The target was a thioredoxin family protein from an unclassified Sulfurimonas.

Target sequence: MNKLLWLLLPLLADAVDWRSWEQGKAEAHESGRNILAALVRDDCHYCHDMEQAVFNDGAMSRWVEGCFVPVKINLSKRDVPFKARVPMTPTFVILQPDGSIIKTVPGSWNREDFTALTASACTKE

Starting minibinder sequence: ETAAEAAAREFAAYLKRLQEQAGGEEGENFEFDYEVMYELALEIFAENGVASDDDEGWDSFFDRLRELLEEEGMLDEAFERLMEELRELRRRAQ

Predicted complex (target, then binder):
Amino acid sequence: MNKLLWLLLPLLADAVDWRSWEQGKAEAHESGRNILAALVRDDCHYCHDMEQAVFNDGAMSRWVEGCFVPVKINLSKRDVPFKARVPMTPTFVILQPDGSIIKTVPGSWNREDFTALTASACTKE
Amino acid sequence: ETAAEAAAREFAAYLKRLQEQAGGEEGENFEFDYEVMYELALEIFAENGVASDDDEGWDSFFDRLRELLEEEGMLDEAFERLMEELRELRRRAQ
């Protein structure tokens, strides 16, 4: 990134920076934030729409990054790396840093509803 | 109640919980993973003693499932499609 782009980062919307499962576990352990695991598929229309409307929104992405370690798991390419049944996509699973599942949020949601459904599991720092 | 009908009741109860959790304000907001749903059906079959290659069991399961979804007012295009996709996956597994 050039220096002008760096200077604009605090003022511009950014998208969620999705970690791999392995990176997300390590970061969650270090930070104490819960993992927000997005379970998606390549052929998932609602997954693509939600990415655009929710996770590419700057304010929303900053909120997500502050509350959670965001992880994307593409079920077209790998199995769920934890014990959970995922009957639909998108599905969001919130895990404690130790891997314990504390909440599951199935479906695609707008920004306001997604925030409301996940806020109780927000652990800052 | 037959074992296949008990399996249908358990599957319908699971679908009802999914719909209650995932229901969007303006319609469907998810796509079923039909292979996962098929695996769930097989688990429920095993729990109820229904063999996975029991053609009469599958027919009874789908008939009862449709009946239960109608009673709950849940039978729509998404659930009709789910049942058709489960039938297709069963055929391919045979």

All structures and binding effects described here were predicted by computation, and none is an experimental result.

## Candidate 1: E28L

Binder E28 sat in the loop after the first helix, where its backbone hydrogen-bonded to target Y46. Against the target, E28L made for a better predicted binder and became the best design so far. L28 kept the same backbone bond, so the contacts did not explain the gain. Possibly an uncharged, greasy side chain was easier to accommodate near the tyrosine ring.

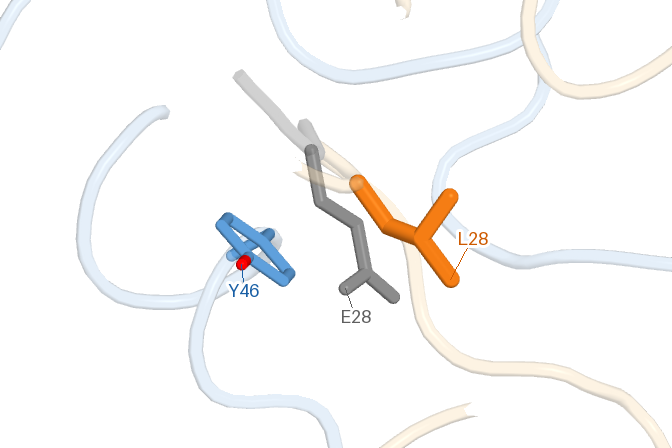
E28L beside target Y46, with the old side chain in gray, the new one in orange and target residues in blue. Each close-up shows one of several predicted models, with close polar atoms joined by dashes; the text counts only contacts that most of the models share.

## Candidate 2: A22W

A22, in the binder's first helix, grazed target M88, P106, G107 and W109. When A22W was modeled, the complex was strongly destabilized, and the mutation was dropped. No reliable binding arrangement emerged. The alanine had been close to target residues on several sides, which suggested too little room for an indole ring.

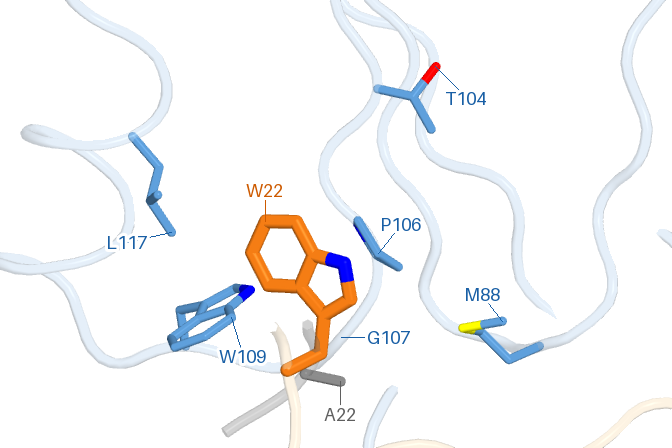
A22W with target M88, T104, P106, G107, W109 and L117.

## Candidate 3: E31D/F32L/D33E

These mutations covered consecutive residues of the binder's loop. E31 lay against target C44 and Y46 and made a backbone-to-backbone hydrogen bond with T89. F32 brushed target P87 and M88, while D33 rested on P87 and bonded to it through the backbone.

With E31D/F32L/D33E made, the binder was expected to bind much worse, and the set was discarded. The binder docked differently: D31 had no lasting contact, L32 leaned on target R85, and E33 touched P87 without the hydrogen bond. Losing the backbone pairing probably mattered, though no single mutation could be blamed.

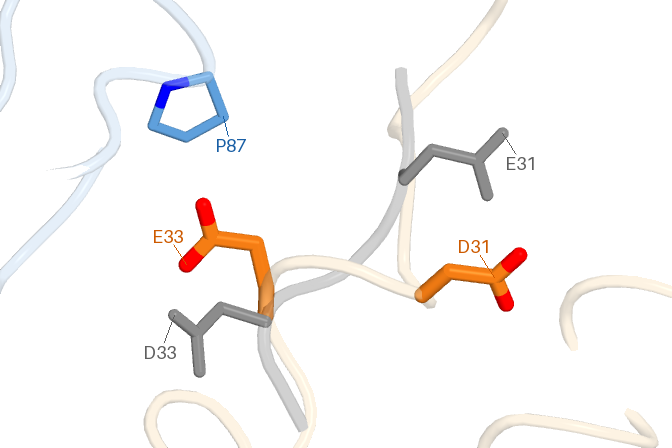
E31D and D33E with target P87, the old binder overlaid on the new pose.

## Candidate 4: L18D

L18, in the binder's first helix, was nestled against target P87 and M88. In our computational screen, L18D was predicted to weaken binding severely and was not kept. D18 still reached M88 but lost P87. Proline and methionine offer a nonpolar surface, so a carboxylate there would likely give up water without finding a partner for its charge.

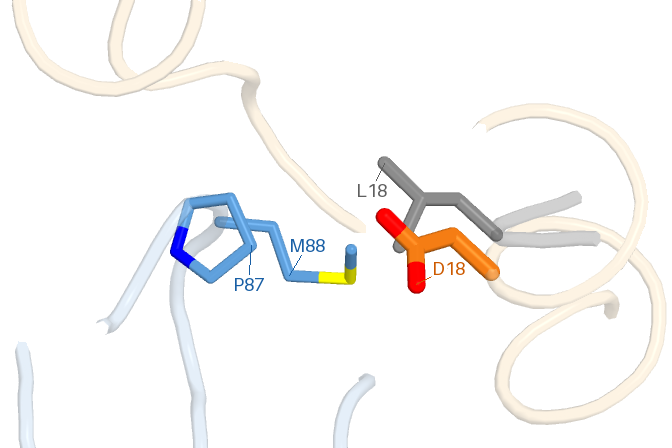
L18D next to target P87 and M88.

## Candidate 5: E43S

Binder E43, in the second helix, formed a salt bridge with target R85. Taken on its own, E43S appeared to disfavor binding in the prediction, so the glutamate stayed. S43 made no consistent contact with the target. Serine is short and neutral, and the loss of the charge pair was the simplest explanation.

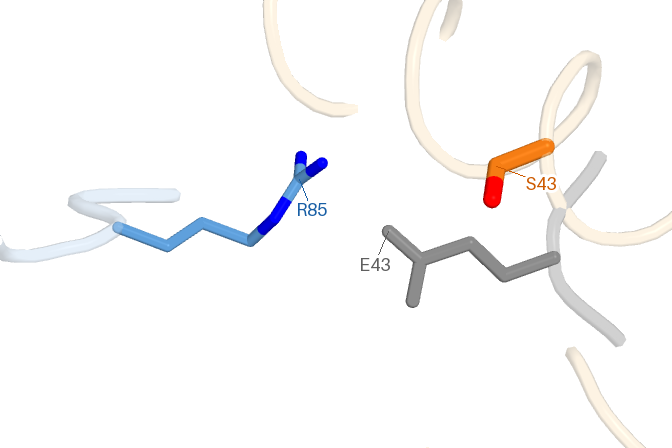
E43S and target R85.

## Candidate 6: Y14F

Y14, in the binder's first helix, made only glancing contact with target P87. Removing its hydroxyl through Y14F left predicted binding about the same, and the best design so far was unchanged. F14 touched P87 just as lightly, while binder A22 settled against target P106. The hydroxyl seemed to contribute little at this edge of the interface.

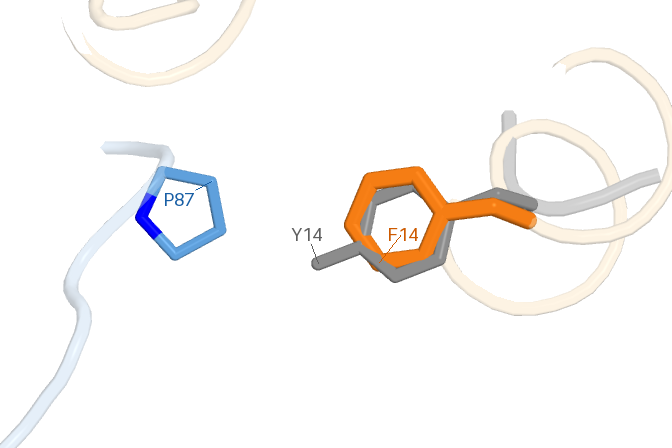
Y14F near target P87.

## Candidate 7: D33A

Binder loop residue D33 lay on target P87, with a hydrogen bond joining their backbones. Against the target, D33A made for a worse binder in the model and was set aside. The pose changed, leaving A33 against target P106 instead. Alanine can make the same backbone bond, so the aspartate side chain may have helped hold the loop in position. The pose had also shifted in the candidate containing D33E.

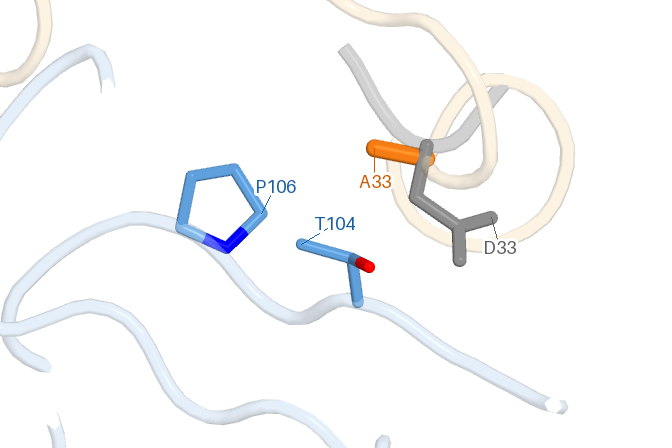
D33A with target T104 and P106, the old binder overlaid on the new pose.

## Candidate 8: N29P/E31Q/E72Q

In the binder's loop, N29 sat against target G107 and S108, bonding to the S108 backbone through both its own backbone and its side chain. E31 contacted target C44, Y46 and T89, whereas E72, in the binder's third helix, had no regular partner on the target.

When N29P/E31Q/E72Q was modeled, the complex was destabilized, and none of these mutations was retained. P29 preserved only the backbone bond to S108. Q31 held on to C44 and T89 but lost Y46, and Q72 stayed out of contact. The thinner set of loop contacts was a plausible cause, although the individual effects were not separated.

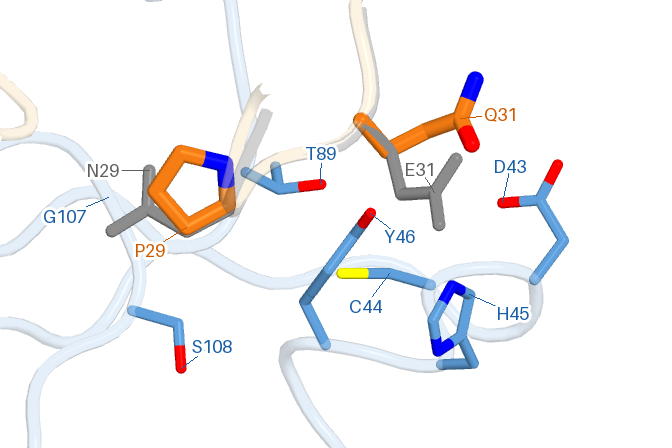
N29P and E31Q with target D43, C44, H45, Y46, T89, G107 and S108.

## Candidate 9: A22P

Binder A22 was still in light contact with target M88, P106, G107 and W109. With A22P in place, the binder was expected to bind far worse, so the alanine remained. The model could not place the binder with confidence. Proline lacks the amide hydrogen used in helical bonding and may have distorted the first helix where it met the target.

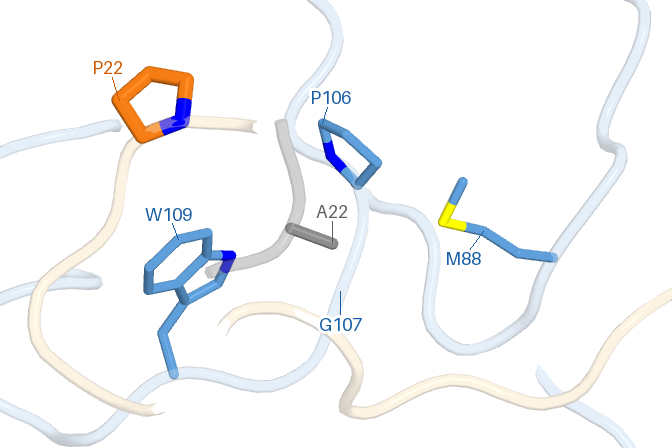
A22P overlaid on the earlier design's pose, with target M88, P106, G107 and W109.

## Candidate 10: G23I/N29L/L40Y

Binder G23, at the start of the loop, skimmed target W109, and N29 lay along target G107 and S108, hydrogen-bonded to the latter. L40, in the binder's second helix, just reached target R85.

In our screen, G23I/N29L/L40Y was predicted to weaken binding and went no further. I23 had no stable contact, and Y40 rested against R85. L29 kept the backbone bond to S108 but lay against target Y46, without the asparagine's side-chain bond. That loss, or the removal of a flexible glycine, could have outweighed the added packing.

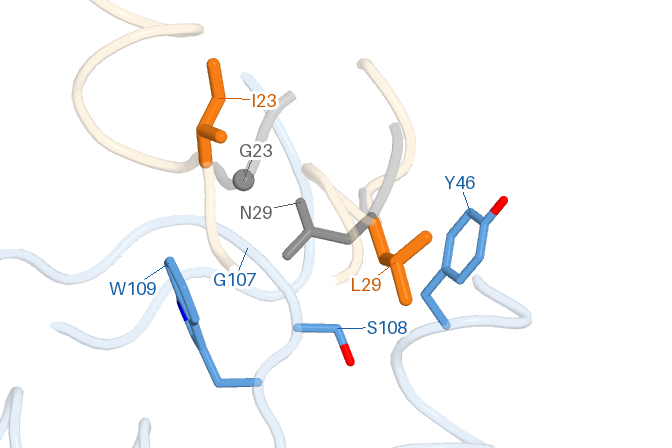
G23I and N29L with target Y46, G107, S108 and W109.

## Candidate 11: L18F

L18 supplied hydrophobic contact between the binder's first helix and target P87 and M88. Taken on its own, L18F appeared roughly binding-neutral in the model and was not adopted. F18 covered the same residues, and binder A22 moved against target P106. Together with L18D, this suggested that the position needed nonpolar character but gained nothing from a larger ring.

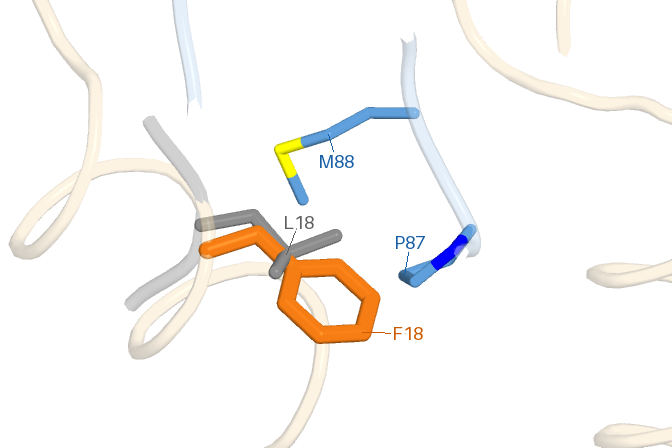
L18F next to target P87 and M88.

## Candidate 12: L40I

L40, in the binder's second helix, had only marginal contact with target R85. Its isomeric replacement, L40I, improved predicted binding and was carried forward alongside E28L. I40 sat more firmly against R85. Arginine has a hydrocarbon stem beneath its charged tip, and isoleucine's branch near the backbone may have fitted it better. Tyrosine had also reached R85, but its companion mutations obscured its effect.

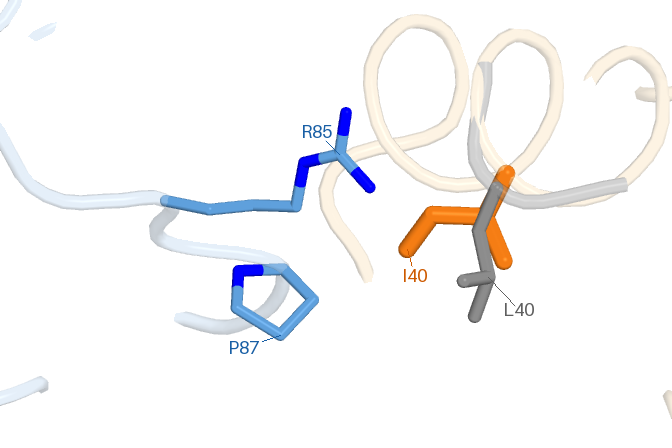
L40I with target R85 and P87.

## Candidate 13: F30L/E31H/V36L

Binder loop residue F30 rested on target M88. Its neighbor E31 contacted target C44, Y46 and T89 and now also hydrogen-bonded to H45. V36, in the binder's second helix, lay against target R85 and P87.

Against the target, F30L/E31H/V36L made for a far worse predicted binder and was rejected. No dependable pose was found. Removing an aromatic ring, replacing an acid and enlarging a packed valine could each have disturbed the fit, and the result did not distinguish among them.

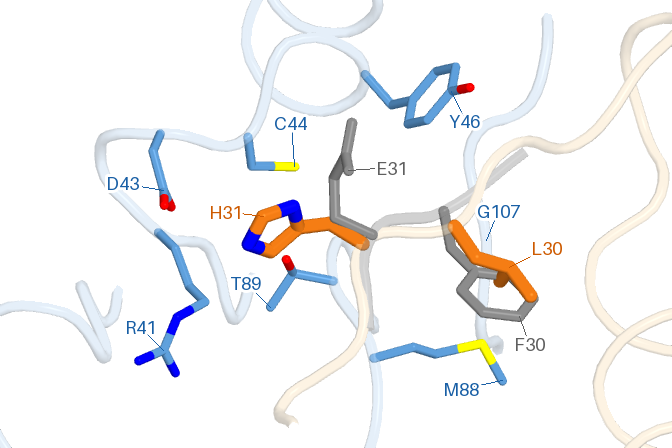
F30L and E31H with target R41, D43, C44, Y46, M88, T89 and G107.

## Candidate 14: L28F

Binder L28 hydrogen-bonded to target Y46 through its backbone. When L28F was modeled, the complex was destabilized, so leucine was retained. F28 had no persistent target contact. Since both glutamate and leucine had supported the bond, the bulky ring may have displaced the loop. Hydrophobicity alone was apparently not enough here.

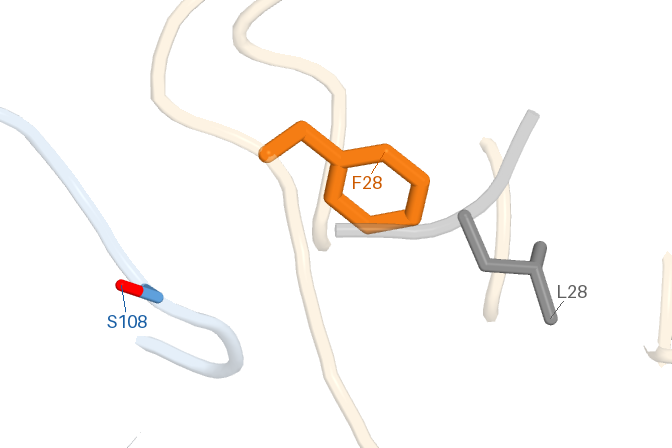
L28F with target S108, the old binder overlaid on the new pose.

## Candidate 15: Y14L/A22N/E43D

In the binder's first helix, Y14 brushed target P87, and A22 lightly touched target M88, P106, G107 and W109. In its second helix, E43 paired with target R85. With Y14L/A22N/E43D made, the binder was expected to bind better, and it became the best design so far.

N22 hydrogen-bonded to the backbone of target P106, D43 preserved the salt bridge, and L14 fell out of contact. Binder I40 gained contact with target P87 as binder L18 lost it. The new hydrogen bond was an attractive explanation, since asparagine is much smaller than tryptophan and can supply a donor that proline lacks. However, none of these mutations was tested alone.

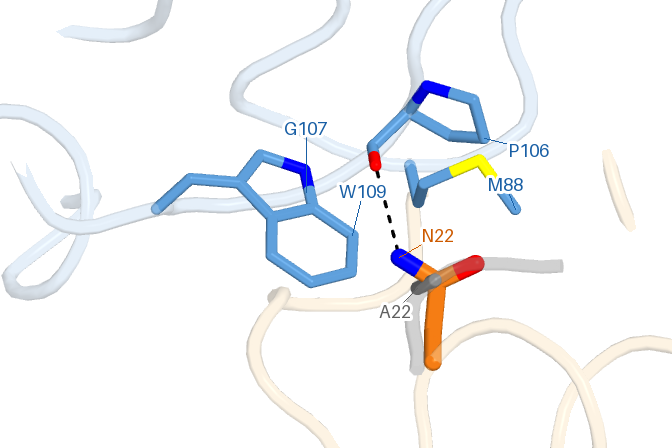
A22N with target M88, P106, G107 and W109.

## Candidate 16: E31D

Binder E31 lay against target C44 and Y46, hydrogen-bonded to the side chain and backbone of H45, and paired with the backbone of T89. In our screen, E31D was predicted to weaken binding and was not kept. D31 maintained all those interactions and added a bond to the Y46 backbone, so the contacts did not account for the result. The shorter side chain may have reached its partners only by straining the loop.

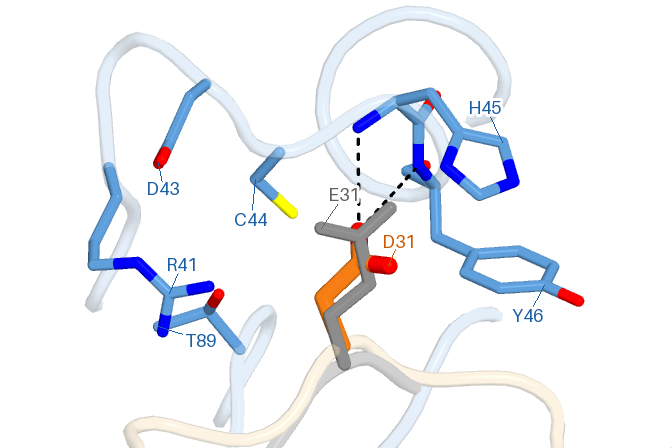
E31D with target R41, D43, C44, H45, Y46 and T89.

## Candidate 17: F32M

F32, in the binder's loop, touched target P87 and M88 only faintly. Taken on its own, F32M appeared to disfavor binding strongly in the prediction and was discarded. The complex no longer had a trustworthy pose. Such faint contacts could hardly explain this. The ring may instead have braced the binder's own loop, which would also fit the poor result of the set containing F32L.

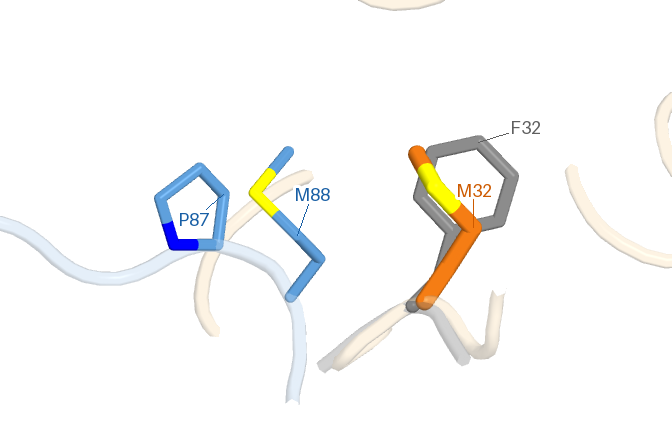
F32M overlaid on the earlier design's pose, with target P87 and M88.

## The resulting design

The best design overall was candidate 15, which carried Y14L/A22N/E28L/L40I/E43D. It was predicted to bind far better than the starting design, with a confidently modeled interface.

Final sequence: ETAAEAAAREFAALLKRLQEQNGGEEGLNFEFDYEVMYEIALDIFAENGVASDDDEGWDSFFDRLRELLEEEGMLDEAFERLMEELRELRRRAQ

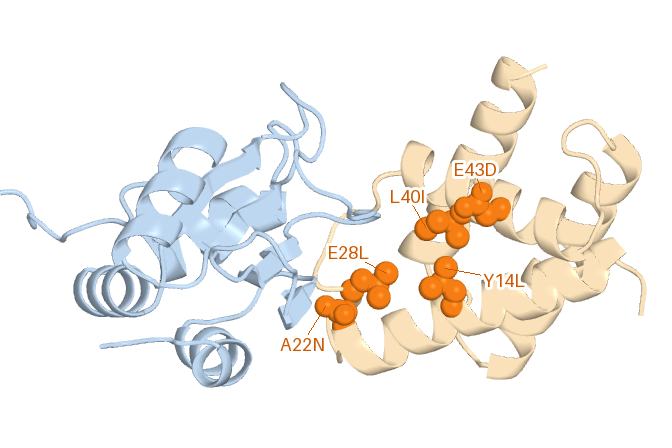
The whole final complex, with the target in pale blue, the binder in pale orange and side chains that differ from the start as orange spheres.

## What the predictions favored

The predictions favored a binder loop that paired its backbone with the target's: N29 with S108, E31 with T89 and D33 with P87. Every candidate that replaced one of these binder residues fared worse, even when the backbone bond survived. Glutamate suited position 31 beside target C44, H45 and Y46 better than aspartate did. Leucine was preferred at binder position 28, and F32 was worth preserving despite its slight contact.

Around target R85, P87 and M88, the models favored nonpolar packing from binder L18, F30, V36, M37 and I40, although F30 and V36 were changed only in combination and M37 was never varied. Position 18 accepted leucine or phenylalanine, while position 14 seemed permissive. Target R85 was best met by isoleucine at binder position 40 and an acid of either length at 43. A small residue suited position 22, with asparagine able to bond to the backbone of target P106.

The changes to avoid, according to the predictions, were tryptophan or proline at binder position 22, aspartate at 18, phenylalanine at 28, loss of the ring at 32 and loss of the negative charge at 43.